# Fitting a minibinder to the helical face of a hydrolase

A single phenylalanine stood out at this site, the only aromatic residue among small and aliphatic neighbours bordered by arginines and lysine. It belonged to our target, an alpha/beta fold hydrolase from Microbacteriaceae, and facing it was a helical minibinder of 94 residues.

Target sequence: MAVPHSPIPVVLVHGIRISSTMWRPLAGELERTRRVELVDLPGHGNRLDDRFTLDSAVDAVRDGIDRAGGRAVLVGHSLGGFTSMATISRHPERVAGFIGIGCSIRPRGLGVAFYLGVSRAMARNPQRAEKLSLKGFQLMLPPEVAAAMSAGGLAVQVMPDAVRGIAGVDPIGLLGSFRGPVRLVNGTRDPFRAEERRIARALDHARVISVPRKNHLSVLGETRLIASIVEDTAASLDREQVA

Starting binder: ESFFFKKFDSEVQEKFKKQFKEILEEFEKSDDEGDEELVEKLKDLAAAFFAAFHKKQQGDDIDPRLKKIIKEYFKEFVDLFTKEELKELLRLAL

Computed backbone of the complex, before any changes:
């Protein structure tokens, strides 16, 4: 008779300028069945004094996985999605599966230059940029989710370093040897879906899940849908565990 | 970014692109106090573009009260940028 194993834990990685608190509604759903670990990336949340580089961001995700028990399913939104891809590439034994939300592009060229310009302007006037970010969340998201987005503060000043840190991330290159399940979750109105089909064709284990009529932020309001995707992926991996 | 223009048919895309180019050209000529009028023109054009983009993506007409709120939100967003930052963003997008 096989000895039961603990359900595989989930590590949640936030998007640019937000914090681990953005995931509180999702964590509430997932904690019913498994351990959930929330990560603050460098320069965000409780780590405002830490410098953001891609390397330090990967270290933060790795440490979150180790706190969760050494092997986890990663869920990342935007910046957190790209960081998770880099973590998978450097620490494949620590990652059982990946759900990437709003990160199906290759950050490069004029797109990076444009977002870097926006990021620099926001960082120069952080109090106004924070106020506008909050207004945007309240306009696009259910009240509970919008409150969670800002509960850990809005890290506007780190944004230029964060954009620079993920410049050149290549999802196909970083995920090419990863053998766990990959779910690319994109709102149909999210510009960050632009390469989802190209990425899914290149990776045998990747699937695209389209969320109708949602953009880069409003997709985060679909808490129960996202929870079901994460739980289905993690439960499938639990069934593969044999004592 | 250029993918914003790709969301429209070619005729609408060229109309907005031409209007943004005209504003950029006026920015390049004007370095004086007249820039406030050009910034207001940019805010109005950008608001019209995002309203058209939003309608195209949503597939329905926006409630006039919500449209006004979105327009004012976007104008506040443009106000975050200096003249030089706006010129650079336009060059990158065009």
């Amino acid at each position: 008779m096989a000895v039961p194993h603990s359900p595989i834990p989930v590590v949640l990685v936030h998007g640019i300028r937000i914090s681990s608190t953005m995931w509180r509604p999702l964590a509430g759903e997932l904690e019913r069945t498994r351990r959930v670990e929330l990560v603050d990336l460098p320069g965000h949340g409780n780590r405002l004094d830490d410098r953001f580089t891609l390397d330090s961001a990967v270290d933060a995700v790795r440490d979150g996985i180790d706190r969760a028990g050494g092997r986890a399913v990663l869920v990342g939104h935007s910046l957190g999605g790209f960081t998770s891809m880099a973590t998978i590439s450097r620490h494949p034994e620590r990652v059982a599966g990946f759900i990437g939300i709003g990160c199906s592009i290759r950050p490069r060229g004029l797109g990076v230059a444009f977002y870097l310009g926006v990021s620099r302007a926001m960082a120069r006037n952080p109090q106004r940029a924070e106020k506008l970010s909050l207004k945007g969340f309240q306009l696009m998201l259910p009240p509970e989710v919008a409150a969670a987005m800002s509960a850990g503060g809005l890290a506007v000043q780190v944004m230029p370093d964060a954009v620079r840190g993920i410049a050149g991330v290549d999802p196909i290159g970083l995920l090419g040897s990863f053998r766990g399940p990959v779910r690319l979750v994109n709102g149909t109105r999210d510009p960050f879906r632009a390469e989802e089909r190209r990425i899914a064709r290149a990776l045998d284990h990747a699937r695209v899940i389209s969320v109708p009529r949602k953009n880069h932020l409003s997709v985060l309001g679909e808490t129960r849908l996202i929870a079901s995707i994460v739980e289905d992926t993690a439960a499938s991996l639990d069934r593969e565990q044999v004592a | 970014e250029s993918f914003f223009f790709k969301k429209f048919d070619s005729e609408v895309q060229e109309k907005f692109k031409k209007q943004f180019k005209e504003i950029l050209e006026e920015f390049e000529k004007s370095d004086d106090e007249g820039d406030e009028e050009l910034v207001e023109k940019l805010k109005d054009l950008a608001a019209a573009f995002f309203a058209a983009f939003h309608k195209k993506q949503q597939g329905d007409d926006i409630d006039p009260r919500l449209k006004k709120i979105i327009k004012e939100y976007f104008k506040e967003f443009v106000d975050l940028f200096t003249k030089e930052e706006l010129k650079e963003l336009l060059r990158l997008a065009l």

Every structure and outcome here came from computational prediction, and none was tested at the bench. In each round, a script mutated the best design so far, the parent sequence. Residues numbered below 100 belong to the binder, and those above 100 to the target.

## Round 1: Q57F+E76L

Gln57, on the binder's third helix, lay against the target's Arg189 and hydrogen-bonded to it through its own backbone. Glu76, on the fourth, touched Leu132 and formed a salt bridge with Lys135. Mutating both was predicted to weaken binding.

Phe57 kept the old contacts, while Leu76 rested against Lys131 and Lys135. Leucine cannot pair with a charge, so the missing salt bridge was a plausible cost.

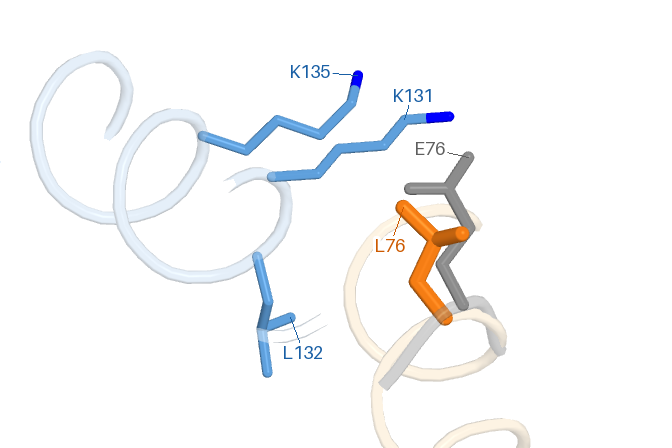
E76L beside the target's Lys131, Leu132 and Lys135, with the old side chain gray, the new one orange and target residues blue. The close-ups each come from a single predicted structure, whose polar contacts are dashed; the discussion ignores those that don't recur across predictions.

## Round 2: Y73L+E76F

Tyr73, on the fourth helix, covered the target's Leu132, Lys135 and Gly136 and hydrogen-bonded to the Leu132 backbone. It was replaced along with Glu76, the partner of Lys135. The variant was a far poorer predicted binder.

No reliable pose emerged. Giving up both a broad ring and a charge pair may have left this target helix poorly gripped.

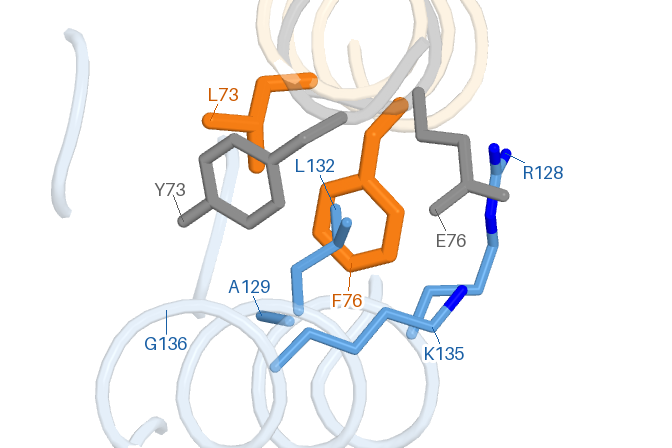
Y73L+E76F overlaid on the parent's pose, near the target's Leu132, Lys135 and Gly136.

## Round 3: D79P+L80M

At the end of the fourth helix, the backbones of Asp79 and Leu80 hydrogen-bonded to the target's Arg128 and Arg124, respectively. Leu80 also leaned on Arg128 and Leu132. This pair underperformed in silico.

The binder's placement became uncertain. Proline constrains the backbone and could have disturbed those bonds, although methionine's share was unknown.

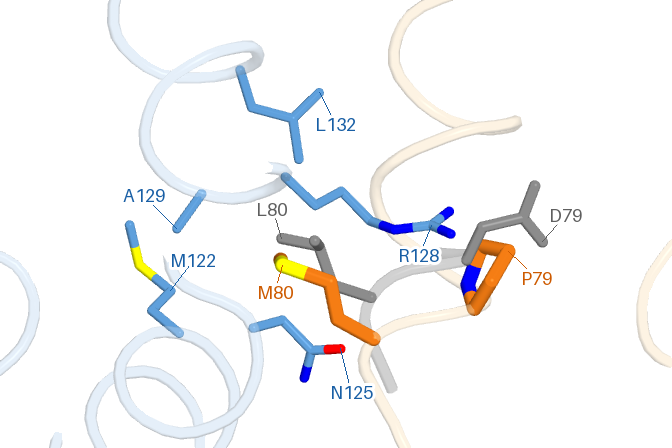
D79P+L80M near the target's Met122, Asn125, Arg128 and Leu132.

## Round 4: Q57D+Q58E+E76D+L80Y

Both glutamines hydrogen-bonded to the target's Arg189, Glu76 paired with Lys135, and Leu80 touched Arg124, Arg128 and Leu132. Together, the mutations were expected to reduce affinity.

Asp57 gained a salt bridge to Arg189, and Tyr80 spread across Ala121, Met122, Asn125, Arg128 and Ala129, adding hydrogen bonds to the target backbone. However, Glu58 made no lasting contact, and the shorter Asp76 hardly reached Lys135. Those losses may have outweighed the gains.

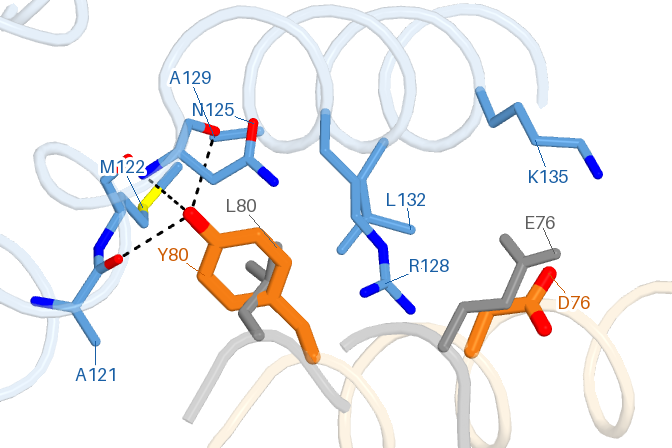
L80Y+E76D with the target's Ala121, Met122, Asn125, Arg128, Leu132 and Lys135.

## Round 5: Y73L+L80N

Tyr73 and Leu80 both rested on the target's Leu132. Replacing them was predicted to weaken binding sharply.

The complex had no dependable arrangement. A smaller side chain at 73 and a polar one at 80 probably stripped hydrophobic cover from this patch.

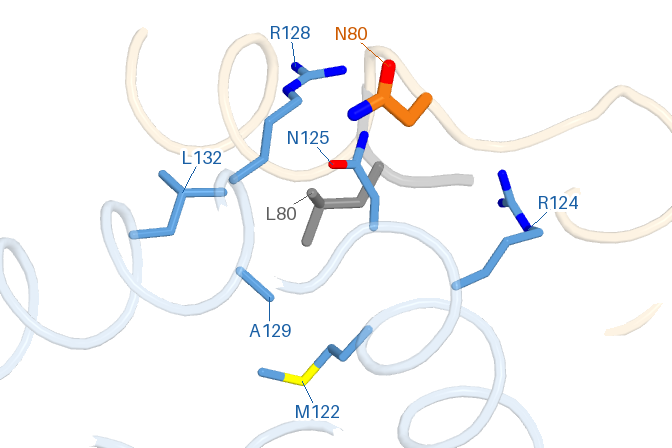
L80N overlaid on the parent's pose, near the target's Met122, Asn125, Arg128 and Leu132.

## Round 6: I69G+Y73F+D79E+L80I

All these mutations fell on the fourth helix. Ile69 had no stable target contact, Tyr73 bonded to the Leu132 backbone, Asp79 to Arg128, and Leu80 touched Arg124, Arg128 and Leu132. The combination outperformed the parent sequence in silico and replaced it.

Phe73 stayed on Leu132 and Gly136, suggesting that the hydroxyl was dispensable. The longer Glu79 added a salt bridge to Arg128. Ile80 nestled against Ala121 and Leu132, its backbone bonding to Arg124 and Asn125, while Gly69 just grazed Leu139. Better charge pairing and fit were plausible explanations, but no single mutation could be credited.

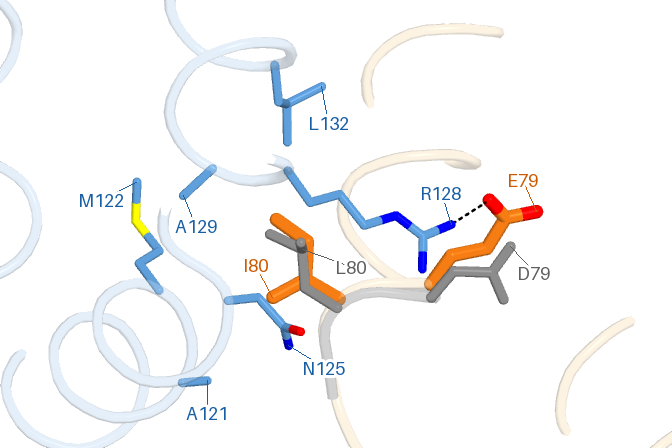
D79E+L80I among the target's Ala121, Asn125, Arg128 and Leu132.

## Round 7: Q58E+F81Y

Gln58 now only brushed the target's Arg189 and Arg213, while Phe81, in the loop after the fourth helix, sat on Val118 and Ala121. A much poorer predicted binder resulted.

No trustworthy pose was found. A hydroxyl may have been unwelcome on that nonpolar surface, though the new charge at 58 could also have contributed.

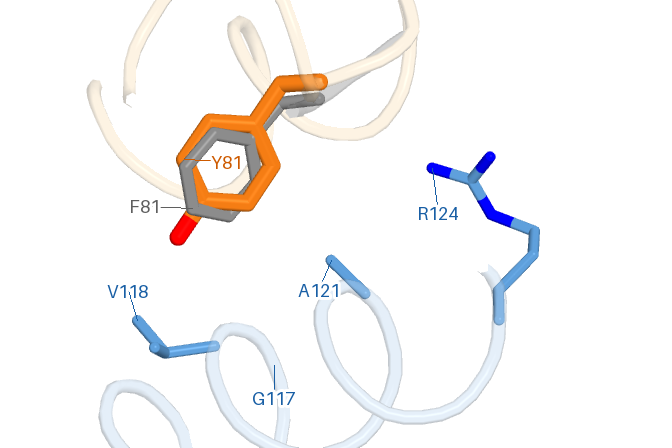
F81Y overlaid on the parent's pose, beside the target's Gly117, Val118, Ala121 and Arg124.

## Round 8: L89F+L92W

On the binder's fifth helix, Leu89 covered the target's Phe114, Gly117 and Val118, and Leu92 touched Ala113 and Phe114. Making both aromatic was expected to reduce affinity.

Each new ring touched only Phe114, and Ile80 lost Leu132. The extra bulk perhaps kept the helix from settling against the small alanine and glycine.

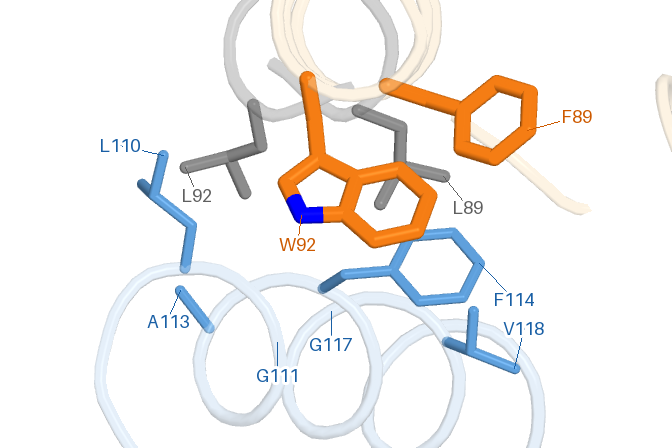
L89F+L92W facing the target's Ala113, Phe114, Gly117 and Val118.

## Round 9: F53Y+L89V

Phe53, on the third helix, leaned on the target's Arg189, and Leu89 spanned Phe114, Gly117 and Val118. In silico, the variant underperformed by a wide margin.

Its position could not be established. Valine is shorter than leucine and branches beside the backbone, so it may have fitted that surface badly.

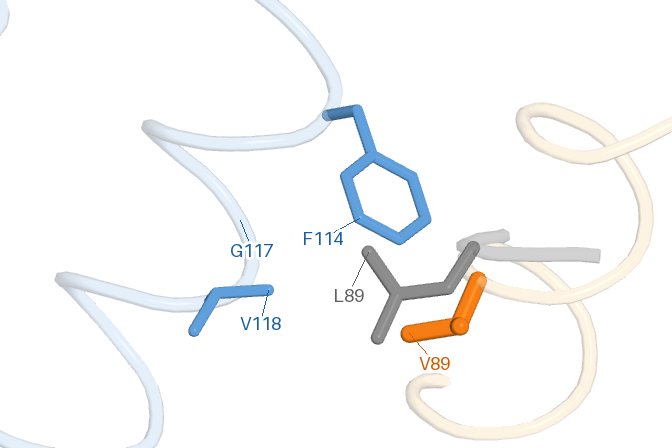
L89V overlaid on the parent's pose, opposite the target's Phe114, Gly117 and Val118.

## Round 10: F4M+L89I

Phe4, on the first helix, touched the target's Pro191, while Leu89 occupied the patch beside Phe114. These mutations were predicted to weaken binding greatly.

No convincing complex formed. Isoleucine matches leucine in size, which hinted that shape mattered at 89, although losing the Phe4 ring was another possible cause.

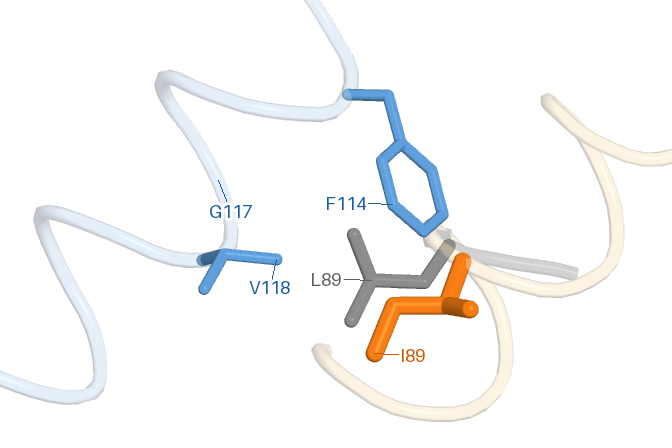
L89I overlaid on the parent's pose, by the target's Phe114, Gly117 and Val118.

## Round 11: Q57I+L89F

Gln57 rested on the target's Arg189, and Leu89 on Phe114, Gly117 and Val118. Affinity was expected to fall steeply with this pair.

Both replacements kept those partners, and Ile57 added a hydrogen bond from its backbone to Arg189. Elsewhere, Leu92 lost Ala113, and Phe3 lost Arg189 and Asp190. These modest shifts did not readily explain so large a drop.

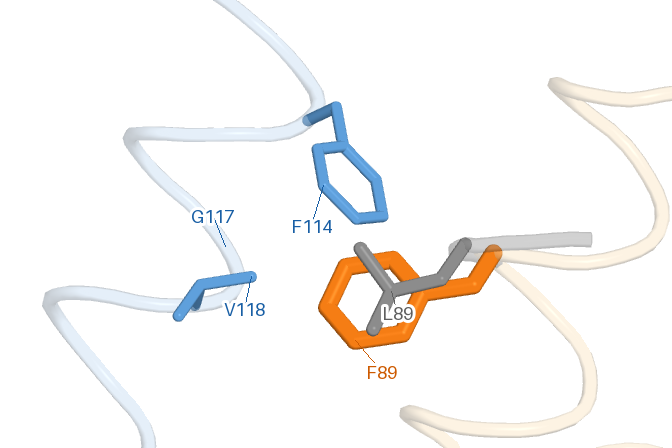
L89F against the target's Phe114, Gly117 and Val118.

## Round 12: Q57E+F73I+E79D+E85Y

Gln57 touched the target's Arg189, and Phe73 covered Leu132 and Gly136. Glu79 paired with Arg128, while Glu85, on the fifth helix, touched Ala121 and paired with Arg124. The variant underperformed badly in silico.

It lacked a credible pose. Removing a ring, shortening one acid and replacing another could have loosened several anchors at once.

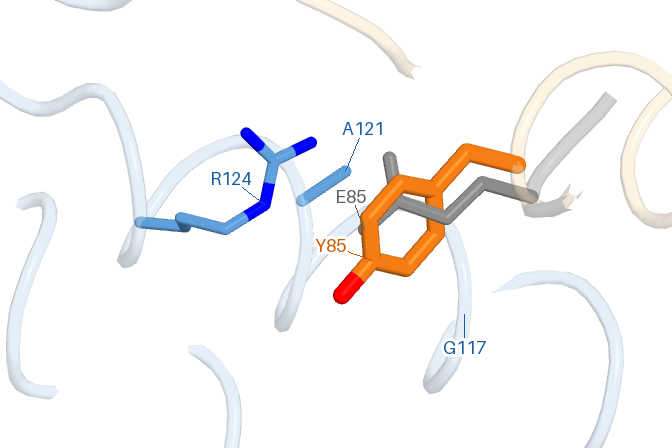
E85Y overlaid on the parent's pose, near the target's Gly117, Ala121 and Arg124.

## Round 13: V12S+T82N

Val12, on the second helix, made no persistent target contact, and Thr82, in a loop, merely skimmed Arg124. The variant was a better predicted binder and became the parent sequence.

Ser12 likewise had no regular partner, and Asn82 still only skimmed Arg124. The contacts left this gain unexplained.

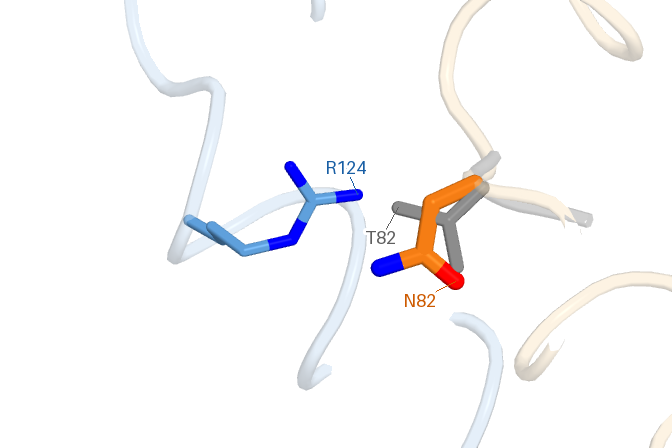
T82N beside the target's Arg124.

## Round 14: F4L+H54D+E79W+E85W

Phe4 touched the target's Pro191, and His54, on the third helix, hydrogen-bonded to Arg189. Glu79 and Glu85 paired with Arg128 and Arg124. Changing them all was expected to reduce affinity severely.

The prediction gave no secure placement. Bulky, neutral tryptophans could not replace either salt bridge, a likely part of the cost.

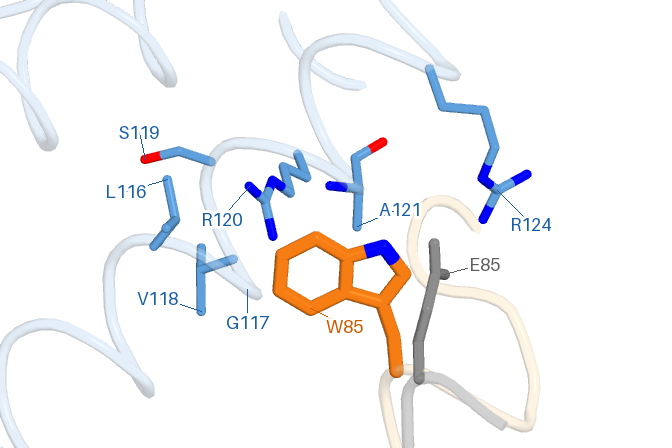
E85W overlaid on the parent's pose, near the target's Gly117, Arg120, Ala121 and Arg124.

## Round 15: F81I+L89Y

Phe81 and Leu89 shared the target's Val118, with the former also on Ala121 and the latter on Phe114 and Gly117. Swapping their aromatic and aliphatic characters produced a far poorer predicted binder.

The pose was unresolved. Both original shapes probably suited this shallow patch, though neither mutation was tested alone.

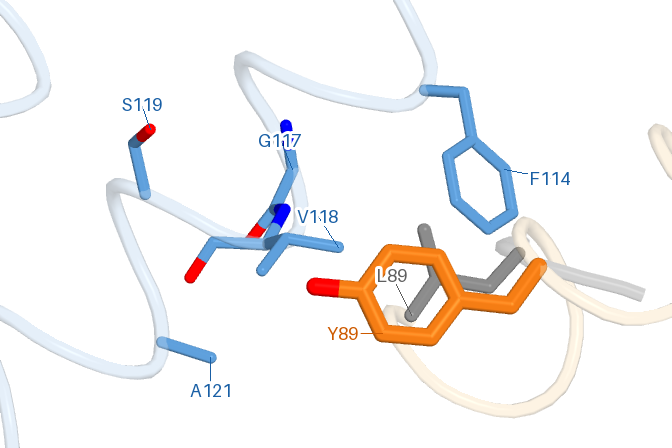
L89Y overlaid on the parent's pose, facing the target's Phe114, Gly117, Val118 and Ala121.

## Round 16: F53Y+F73W

Phe53 by now scarcely met the target's Arg189, and Phe73 lay over Leu132 and Gly136. Predicted binding was essentially unchanged, so the parent sequence stayed.

Tyr53 hydrogen-bonded to the Arg189 backbone. Trp73 bonded to the Leu132 backbone and reached Lys135, while Glu76 lost its packing against that lysine. Gains and losses may have cancelled. The tolerance of Tyr53 here also pointed toward Val89 as the trouble in round 9.

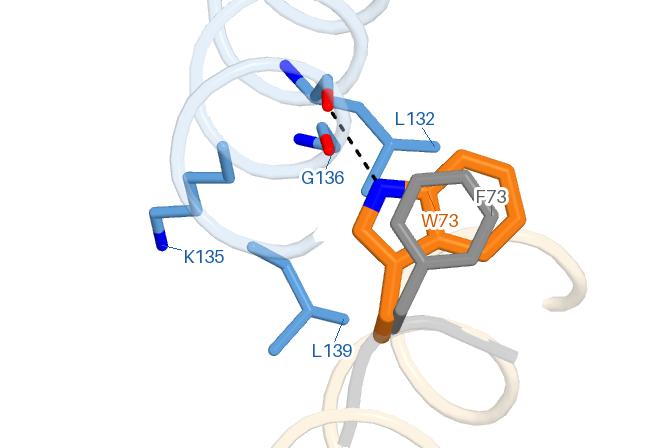
F73W against the target's Leu132, Lys135, Gly136 and Leu139.

## Round 17: H54F+L66F

His54 lay against the target's Arg189 and hydrogen-bonded to it, while Leu66, on the fourth helix, touched Leu139. The pair was predicted to strengthen binding and was carried forward.

Phe54 contacted Met140 instead, and Phe66 covered both Leu139 and Met140. Burying the flexible, nonpolar methionine under these rings probably outweighed the lost hydrogen bonds and the contacts that Phe3 and Phe4 gave up around Pro191.

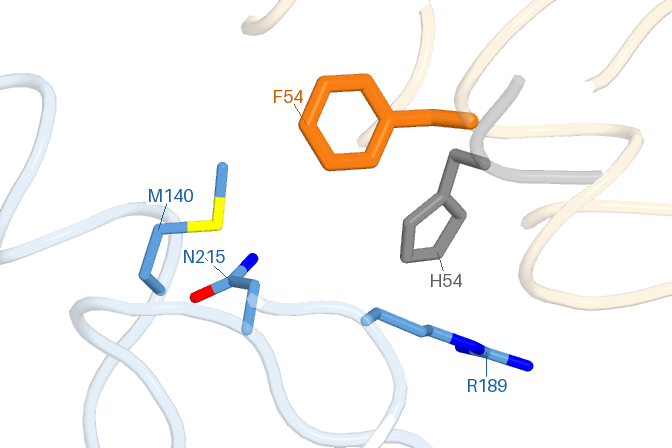
H54F with the target's Met140, Arg189 and Asn215.

## Round 18: F54Q+Q57R+I80V+L89Y

Phe54 touched the target's Met140, and Gln57 held Arg189. Ile80 fitted against Ala121, Met122 and Leu132, and Leu89 against Phe114, Gly117 and Val118. These mutations were expected to reduce affinity substantially.

No clear pose survived. Altering several hydrophobic contacts while placing a positive charge beside Arg189 offered multiple possible causes.

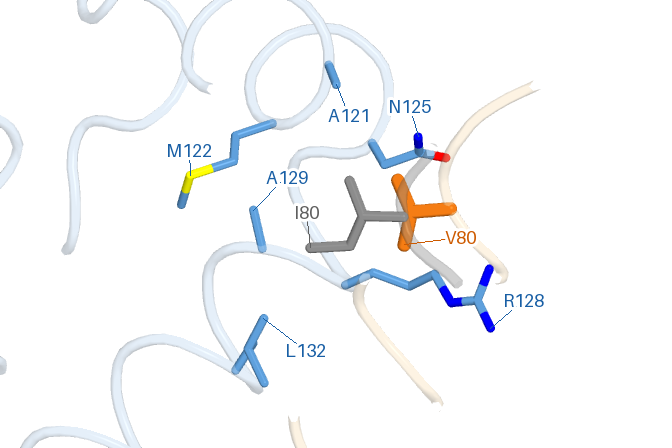
I80V overlaid on the parent's pose, among the target's Ala121, Met122, Asn125 and Leu132.

## What the predictions favored

The best design came from round 17 and carried V12S+H54F+L66F+I69G+Y73F+D79E+L80I+T82N. It was a far better predicted binder than the starting sequence, with a confidently modelled interface.

Final binder: ESFFFKKFDSESQEKFKKQFKEILEEFEKSDDEGDEELVEKLKDLAAAFFAAFFKKQQGDDIDPRFKKGIKEFFKEFVEIFNKEELKELLRLAL

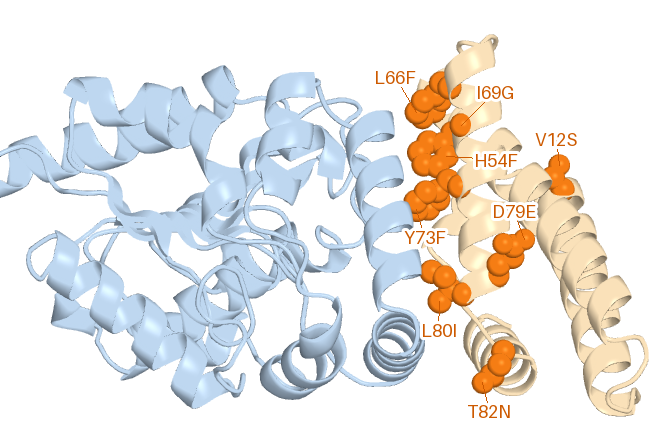
The whole final complex, with the target pale blue, the binder pale orange and side chains that differ from the start shown as orange spheres.

The predictions favored continuous hydrophobic cover along the target's helices. Binder Leu89 and Leu92 flanked Phe114, Phe81 and Phe77 met Val118, and Ile80 fitted among Ala121, Met122 and Leu132. Position 73 suited an aromatic ring over Leu132 and Gly136, and phenylalanines at 54 and 66 extended the cover to Met140 and Leu139.

Along the charged rim, they favored glutamates at binder positions 76, 79 and 85, long enough to reach the target's Lys135, Arg128 and Arg124. Gln57 and Phe3 held the loop at Arg189 and Pro191.

Because mutations always came in groups, the warnings remained inferences. The predictions disfavored replacing Leu89, Phe81 or Gln57, putting an aliphatic residue at 73 or proline at 79, and shortening or neutralizing the glutamates. Above all, they favored close-fitting nonpolar side chains, edged by acids, over extra bulk beside Phe114.